Reshaping a nanobody against a bacterial DUF3291 protein

The target is a bacterial DUF3291 domain-containing protein, possibly one domain of it: MTDYHLAELNIARFRLPMADPVNADFVNALDRVNALADGSEGFVWRLTGDAGNAMDIHAFADPNVAINMSVWRDIDALAAYTYRNPEHLAIMRRRKEWFEKMELSVVLWWVPAGHIPTVAEAIDRLERLRRTGPHAEAFTFSRPFPAPGQEAPEPVLDSCA

The starting nanobody, numbered sequentially rather than by an antibody scheme: QVQLVESGGSLVQPGGSLRLSCAASGRTIRGYIVGWFRQAPGKEREFVAAIIVSIGLENYADSAKGRFTLSRDNTKNTVYLQMNSLKPDDTAVYYCAADSPDAGPLGLEEYEYWGQGTQVTVSS

Predicted structure:
């Protein structure tokens, strides 16, 4: 158990309002995809609204911008869910049907274990990422940073293929 | 921006081994997820294996698990696919592909950058 957990915020902009029939397959999959996250190794918490998902949380002036946030034990746990869960992958394969392409729409940051990030905190981290690029307080999968007080060792030759 | 060149494809006997290389240029592979895909004649392209280079997380298709192993050499800007215990069903053109891991998971056909492919033939 670490002293820190990994928070993740992603945002996405619907091409048409969420209630539009074109989005039905995405909307109908939310409970199943969220349940898979809930049951994943290293899952800690996710942002929910009244319906048990985050779709009714309006953090931006554009009503078509959806927000999703979660907390995981570490980056390996989050990445395993994101990239190894076939049902999650099946939905993400179809993102272009529902969502516009966005730049810098995902941010990662460390929180003390037991801390539940707020939407305001998460938006601040996204803004930091957009302003300065990846750094120790706001980063990405392509440029990760270790938890505070832990150096992320590079894999050593004799343990890597 | 990043260019990918596969190499190492050849004719091998069943049970044999082969190492494919995906050499990248233009950008370091550290910022990418790098995947291997394959396509046999008359079939759709299918996922084989991928690695998020920055964190070393590997994912394998069921057909590859236990037989194929990814590795990387950041100093050569190259990802390798070691293929052991090859079967006739592994015959295909193998493609290397790369994309950013920052836009979430990728399905087949969604990687931004692709190599030209290298032919692997396992004699029946």
């Amino acid at each position: 158990m670490t002293d820190y957990h990994l928070a993740e915020l992603n945002i996405a902009r619907f091409r048409l309002p969420m209630a539009d029939p074109v989005n039905a397959d995405f909307v109908n999959a939310l409970d199943r995809v969220n349940a898979l996250a809930d049951g994943s190794e290293g899952f800690v918490w996710r942002l929910t609204g009244d319906a048990g998902n985050a779709m009714d949380i309006h953090a931006f002036a554009d009503p078509n911008v959806a927000i999703n946030m979660s907390v995981w034990r570490d980056i390996d746990a989050l990445a395993a869910y994101t990239y190894r869960n076939p049902e999650h992958l099946a939905i993400m394969r179809r993102r272009k049907e529902w969502f516009e392409k966005m730049e810098l729409s995902v941010v990662l940051w460390w929180v003390p274990a037991g801390h539940i990030p707020t939407v305001a905190e998460a938006i601040d981290r996204l803004e930091r990422l957009r302003r300065t690029g990846p750094h120790a307080e706001a980063f990405t999968f392509s440029r990760p940073f270790p938890a505070p007080g832990q150096e992320a060792p590079e894999p050593v030759l004799d343990s890597c293929a | 921006q990043v260019q990918l060149v596969e190499s190492g494809g050849s004719l091998v006997q069943p049970g044999g081994s082969l190492r494919l290389s995906c050499a990248a240029s233009g950008r370091t592979i550290r910022g990418y997820i790098v995947g291997w895909f394959r396509q046999a004649p008359g079939k759709e392209r299918e996922f084989v294996a991928a690695i998020i280079v920055s964190i070393g997380l590997e994912n394998y298709a069921d057909s590859a698990k236990g037989r194929f192993t990814l590795s990387r050499d950041n100093t050569k800007n190259t990802v390798y696919l070691q293929m052991n215990s090859l079967k006739p069903d592994d015959t295909a053109v193998y493609y290397c592909a790369a994309d950013s891991p920052d836009a979430g998971p990728l399905g087949l056909e969604e990687y931004e950058y692709w190599g030209q492919g290298t032919q692997v033939t396992v004699s029946s």

All structures and binding outcomes here come from predictions of the interface, and none has been tested by experiment.

What does D102Q/P105Q do in the binder's CDR3? D102 hydrogen-bonds to target T140, S142 and the F141 backbone, while P105 rests on target M92. Predicted affinity falls sharply, so the starting design remains the incumbent, the best so far. The variant has no reliable pose. The short aspartate, the rigid proline or both may be needed to seat the loop.

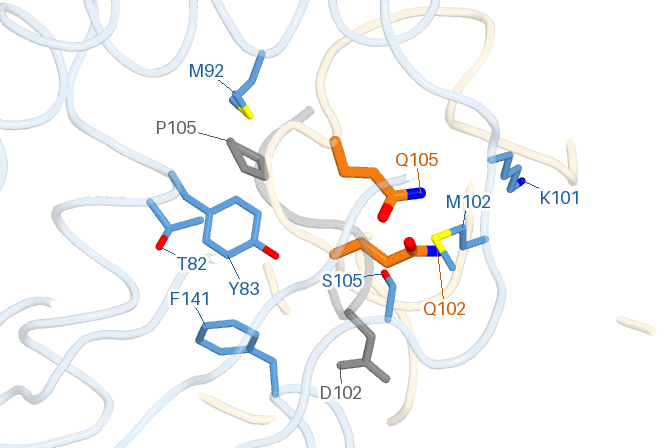
D102Q/P105Q near target Y83, M92 and F141, with old side chains in gray, new ones in orange and target residues in blue. Each close-up shows one of several predicted models, with close polar atoms joined by dashes; the description keeps to bonds found in a majority of the models.

How does P101H/D102W fare? Binder P101, next to the same aspartate, lies against target F141 and S142, and its backbone hydrogen-bonds to target Y83. The result is a large fall in predicted affinity, and the incumbent stays. No convincing complex emerges, perhaps because bulky rings cannot fit where compact residues meet the target's backbone.

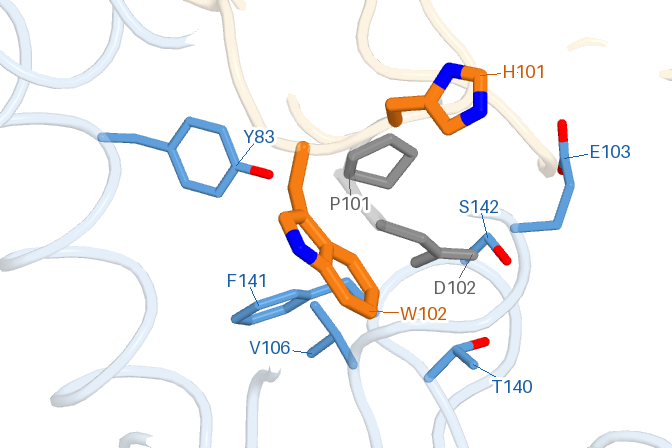
P101H/D102W overlaid on the incumbent's pose, beside target Y83 and T140 to S142.

What follows from R30K/G107S? R30 in CDR1 only grazes target S142, as G107 in CDR3 does target R93. Predicted affinity falls, and the pair is dropped. K30 brushes target S142 and D158, while S107 leans on target R93 and hydrogen-bonds to its backbone. These contacts do not explain the loss.

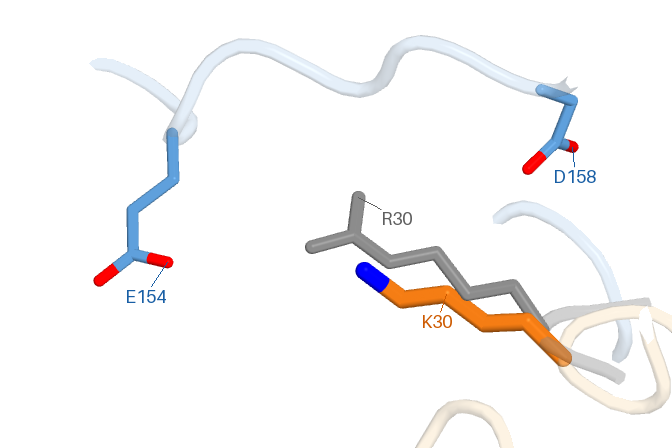
R30K with target E154 and D158.

Which way does G31P/I55F move the design? G31 in CDR1 skims target S142, and I55 in CDR2 sits against the nonpolar target residues I75 and P144. The incumbent holds, as predicted affinity falls. In a shifted pose, P31 meets target S142, F55 keeps I75 but trades P144 for F141, and binder N59 reaches target L89. Binder S54 loses its hydrogen bond to the target's F141 backbone and its contact with P144, which may outweigh the new packing.

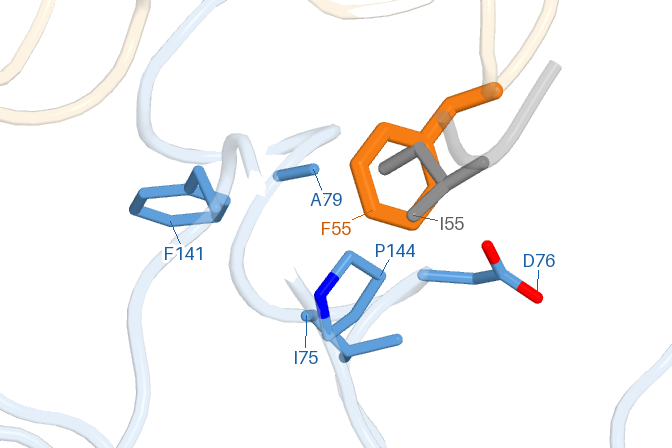
I55F among target I75, A79, F141 and P144.

What happens with R30K/G104F? Binder R30 and G104, the latter in CDR3, make only glancing contact with target S142 and Y83, respectively. Predicted affinity is essentially unchanged, and neither change is kept. K30 stays peripheral, while F104 lies against target T82, V106 and F141. There seems to be room for a ring here, though filling it brings no clear benefit in this pairing.

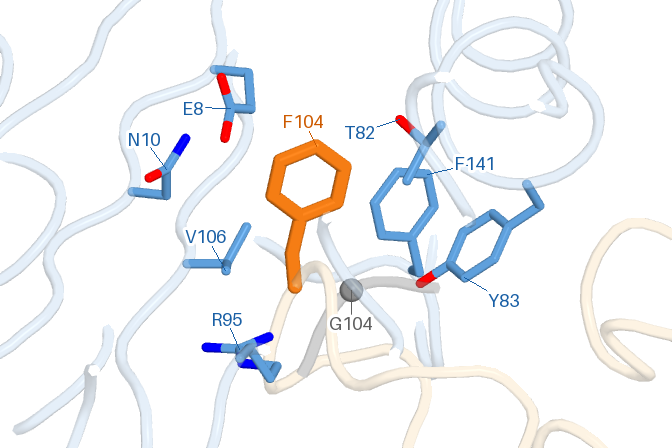
G104F with target T82, Y83, V106 and F141.

What is the effect of S54N/E110Y? S54 in CDR2 hydrogen-bonds to the target's F141 backbone and nestles against S142 and P144, and E110 in CDR3 touches target R93. Predicted affinity falls steeply, leaving the incumbent in place. The variant cannot be placed with confidence. Asparagine may be too long for the serine's niche, although the tyrosine could also be responsible.

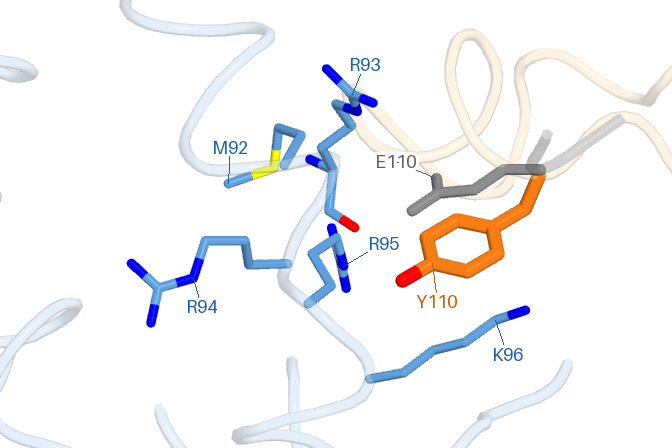
E110Y superimposed on the incumbent's pose, near target R93, R95 and K96.

How does the design respond to G31L/L106I? Binder G31 has little contact with target S142, and L106 in CDR3 hardly reaches target L89. Predicted affinity rises, and this variant becomes the incumbent. The pose shifts, with L31 against target R143 and I106 against target R95, although binder D102 loses its hydrogen bond to target T140. Arginine has a hydrocarbon stem that can support nonpolar side chains, so either new contact may contribute.

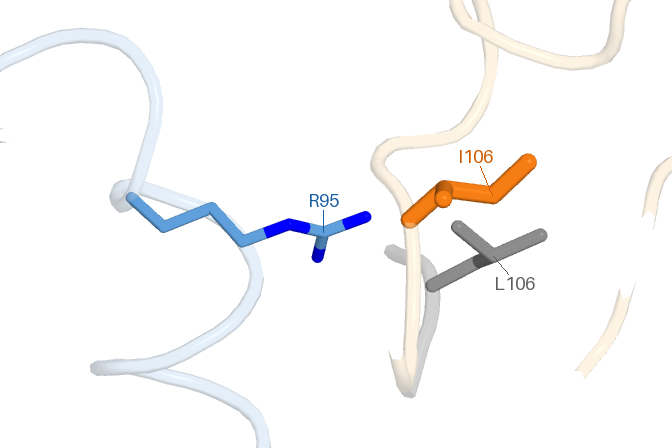
L106I beside target R95.

What comes of E58T/E109D? E58 in CDR2 hydrogen-bonds through its backbone to target R84, and E109 in CDR3 has no lasting target contact. Both changes are carried forward, because predicted affinity rises. T58 keeps the backbone bond, D109 also lacks a steady partner, and binder D102 loses its packing against target S142. Nothing in these contacts accounts for the gain.

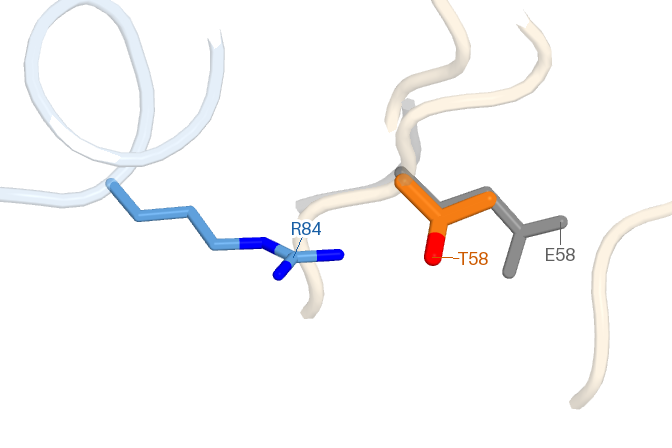
E58T beside target R84.

Where does S54N/L108V lead? Binder S54 still holds the target's F141 backbone, and L108 in CDR3 rests on target R93. Predicted affinity falls far below the incumbent's, and the variant is discarded. N54 only brushes the serine's former partners, and V108 has no steady contact. The binder gains contacts with target V156 and D158 and regains the T140 hydrogen bond, but loses packing from L31 to target R143, I55 to I75 and P105 to Y83. Losing the serine's bond may loosen the surrounding interface, with the shorter V108 possibly adding to the cost.

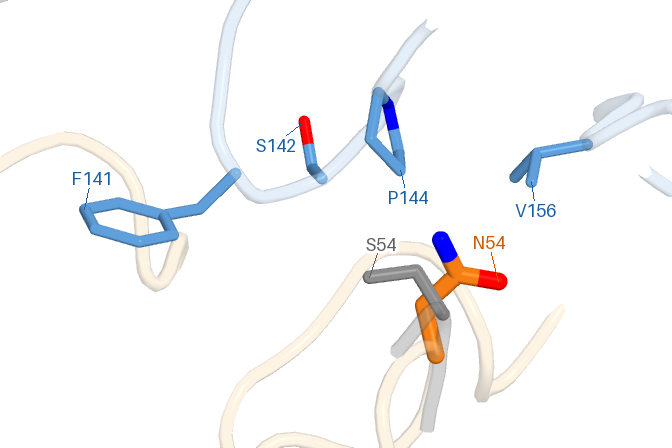
S54N with target F141, S142, P144 and V156.

What does D102G/A103L bring to CDR3? D102 hydrogen-bonds to target F141 and S142, and the backbone of A103 bonds to target R95. A large fall in predicted affinity leaves the incumbent standing, and the variant finds no dependable pose. Glycine removes the carboxylate, as glutamine and tryptophan do, which suggests that this group matters, though it is never changed alone.

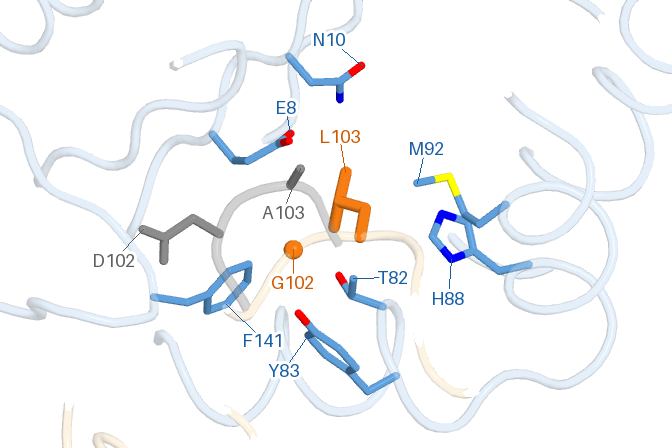
D102G/A103L laid over the incumbent's pose, with target T82, Y83, M92 and F141.

How does R30V/L108H compare? In the incumbent, binder R30 lies against target V156, and L108 against target R93. Predicted affinity holds about level, so the incumbent is retained. V30 merely grazes target S142, while H108 both touches and hydrogen-bonds to target R93. Either these positions are tolerant, or a loss at one offsets a gain at the other.

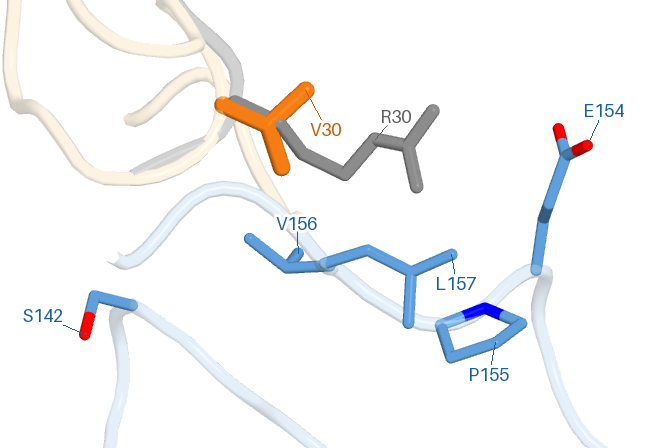
R30V near target S142 and V156.

What results from N59T/G107Q? N59 in CDR2 leans on target R84, and binder G107 lightly touches target R93. Predicted affinity falls heavily, and neither change survives. T59 makes only faint contact with target Y83 and R84, while Q107 meets target R93 and K96 and bonds to the R93 backbone. Binder D102 and L108 gain contacts, but P101 loses its hydrogen bond to target Y83, and P105 leaves target Y83 and L89. A looser fit along this helical surface may be the cause.

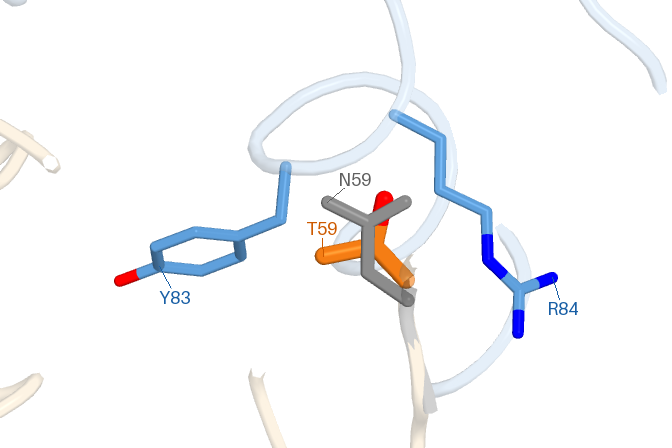
N59T with target Y83 and R84.

How does S54T/P105E turn out? Binder S54 bonds to the target's F141 backbone, while P105 now sits among target T82, Y83, L89 and M92, its backbone bonded to R95. The incumbent stays, since predicted affinity falls a long way. There is no trustworthy pose to inspect. Threonine's extra methyl may crowd the serine's site, or glutamate's charge may suit the proline's largely nonpolar surroundings poorly.

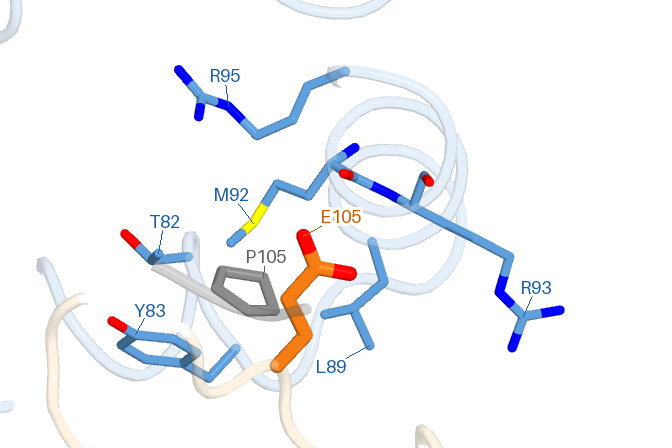
P105E among target T82, Y83, L89 and M92.

What happens to CDR3 with A103N/E110D? A103 bonds through its backbone to target R95, and E110 now forms a salt bridge with target K96. Predicted affinity rises, making this the incumbent. In a shifted pose, D110 keeps the bridge, and N103 touches target E103 and hydrogen-bonds to the target's L104 backbone. The backbones of binder D102, N103 and G104 bond to target S105, and D102 regains its bond to target T140. This polar network plausibly outweighs the loss of binder P101's bond to target Y83 and P105's packing against Y83 and L89, though neither change can be credited alone.

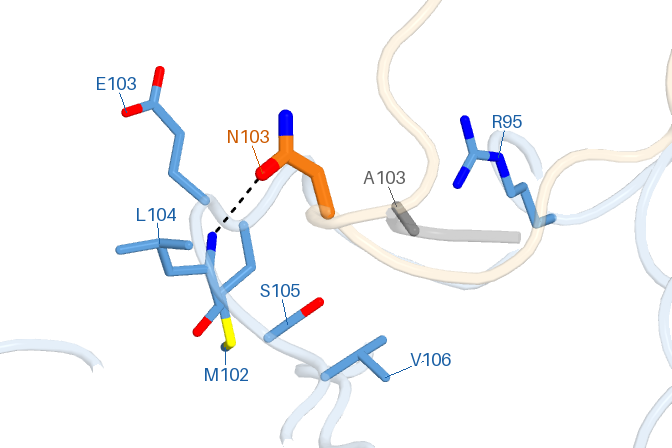
A103N with target R95, E103, L104 and S105.

What does S54G/P105R do? Binder S54 retains its bond to target F141, and P105 now rests against target T82, H88 and M92. Predicted affinity falls sharply, and the pair is set aside. R105 keeps the proline's partners, adding a salt bridge to target E8 and a hydrogen bond to H88. However, G54 lacks the serine's bond, binder I55 leaves target I75, and L108 leaves target Y83. The new polar contacts apparently cannot make up for losing the serine's hydroxyl, the proline's rigidity or both.

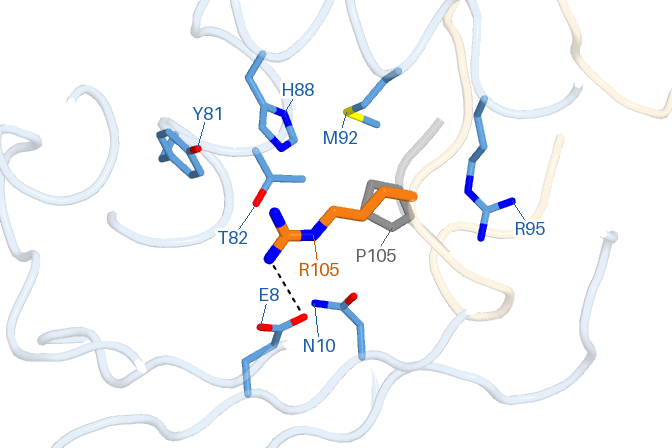
P105R near target E8, T82, H88 and M92.

How does S54M/N59V play out in CDR2? Both original side chains hydrogen-bond to the target's backbone, S54 at F141 and N59 at Y83. The fall in predicted affinity is large, and the incumbent remains. M54 touches target S142 and P144, and V59 touches Y83, but the hydrogen bonds are gone. Binder P101 also loses contact with target S142, while D109 gains a salt bridge to target R93. Nonpolar packing seems a poor substitute for hydrogen bonding at one or both sites.

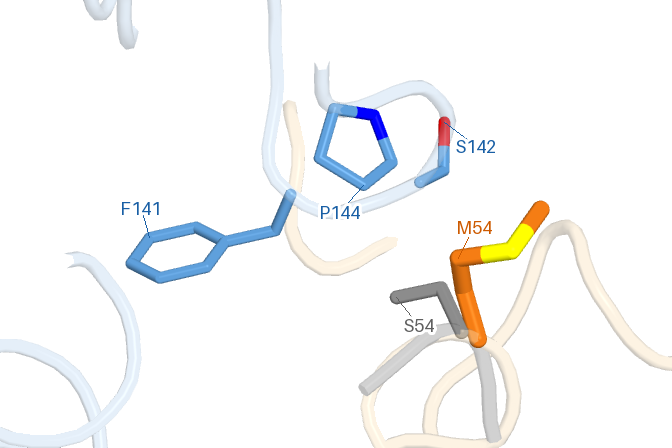
S54M beside target F141, S142 and P144.

The best design overall carries G31L/E58T/A103N/L106I/E109D/E110D, with a confidently modelled interface and predicted affinity far above that of the start.

Its sequence: QVQLVESGGSLVQPGGSLRLSCAASGRTIRLYIVGWFRQAPGKEREFVAAIIVSIGLTNYADSAKGRFTLSRDNTKNTVYLQMNSLKPDDTAVYYCAADSPDNGPIGLDDYEYWGQGTQVTVSS

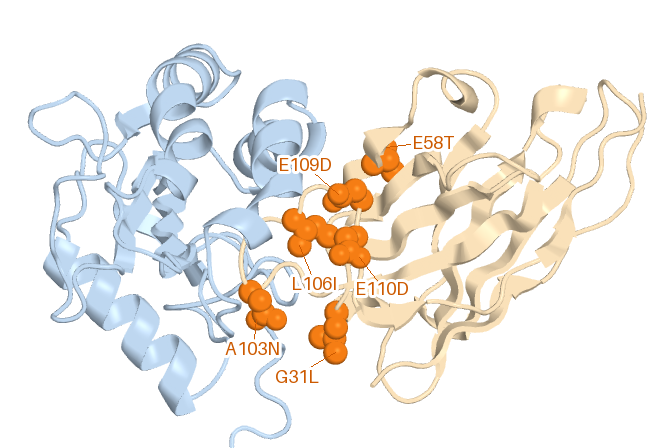
The whole final complex, with the target in pale blue, the binder in pale orange and side chains that differ from the start as orange spheres.

The predictions favor a binder that meets this target's loops with short polar side chains. These are serine at binder position 54 for the target's F141 backbone, aspartate at 102 for target T140 and S142, and asparagine at 103 for the target stretch from E103 to S105. Against the helices, the favored design uses nonpolar packing, with binder I33, I52 and L108 on target Y83, I55 on I75, L57 on A79 and A80, and P105 on T82, H88 and M92. Binder N59 adds a hydrogen bond to the target's Y83 backbone. Aliphatic side chains at binder 31 and 106 lie against target R143 and R95, while the binder's acidic D110 and E112 pair with target K96 and K101.

The predictions argue against replacing binder S54, D102, P105 or N59, since every variant that does so fares far worse. More tentatively, they favor keeping P101, I55 and G107. Because all changes come in pairs, each of these assignments is an inference. Above all, the predictions discourage adding bulk or new contacts at the expense of the hydrogen bonds to the target's T140 to S142 loop.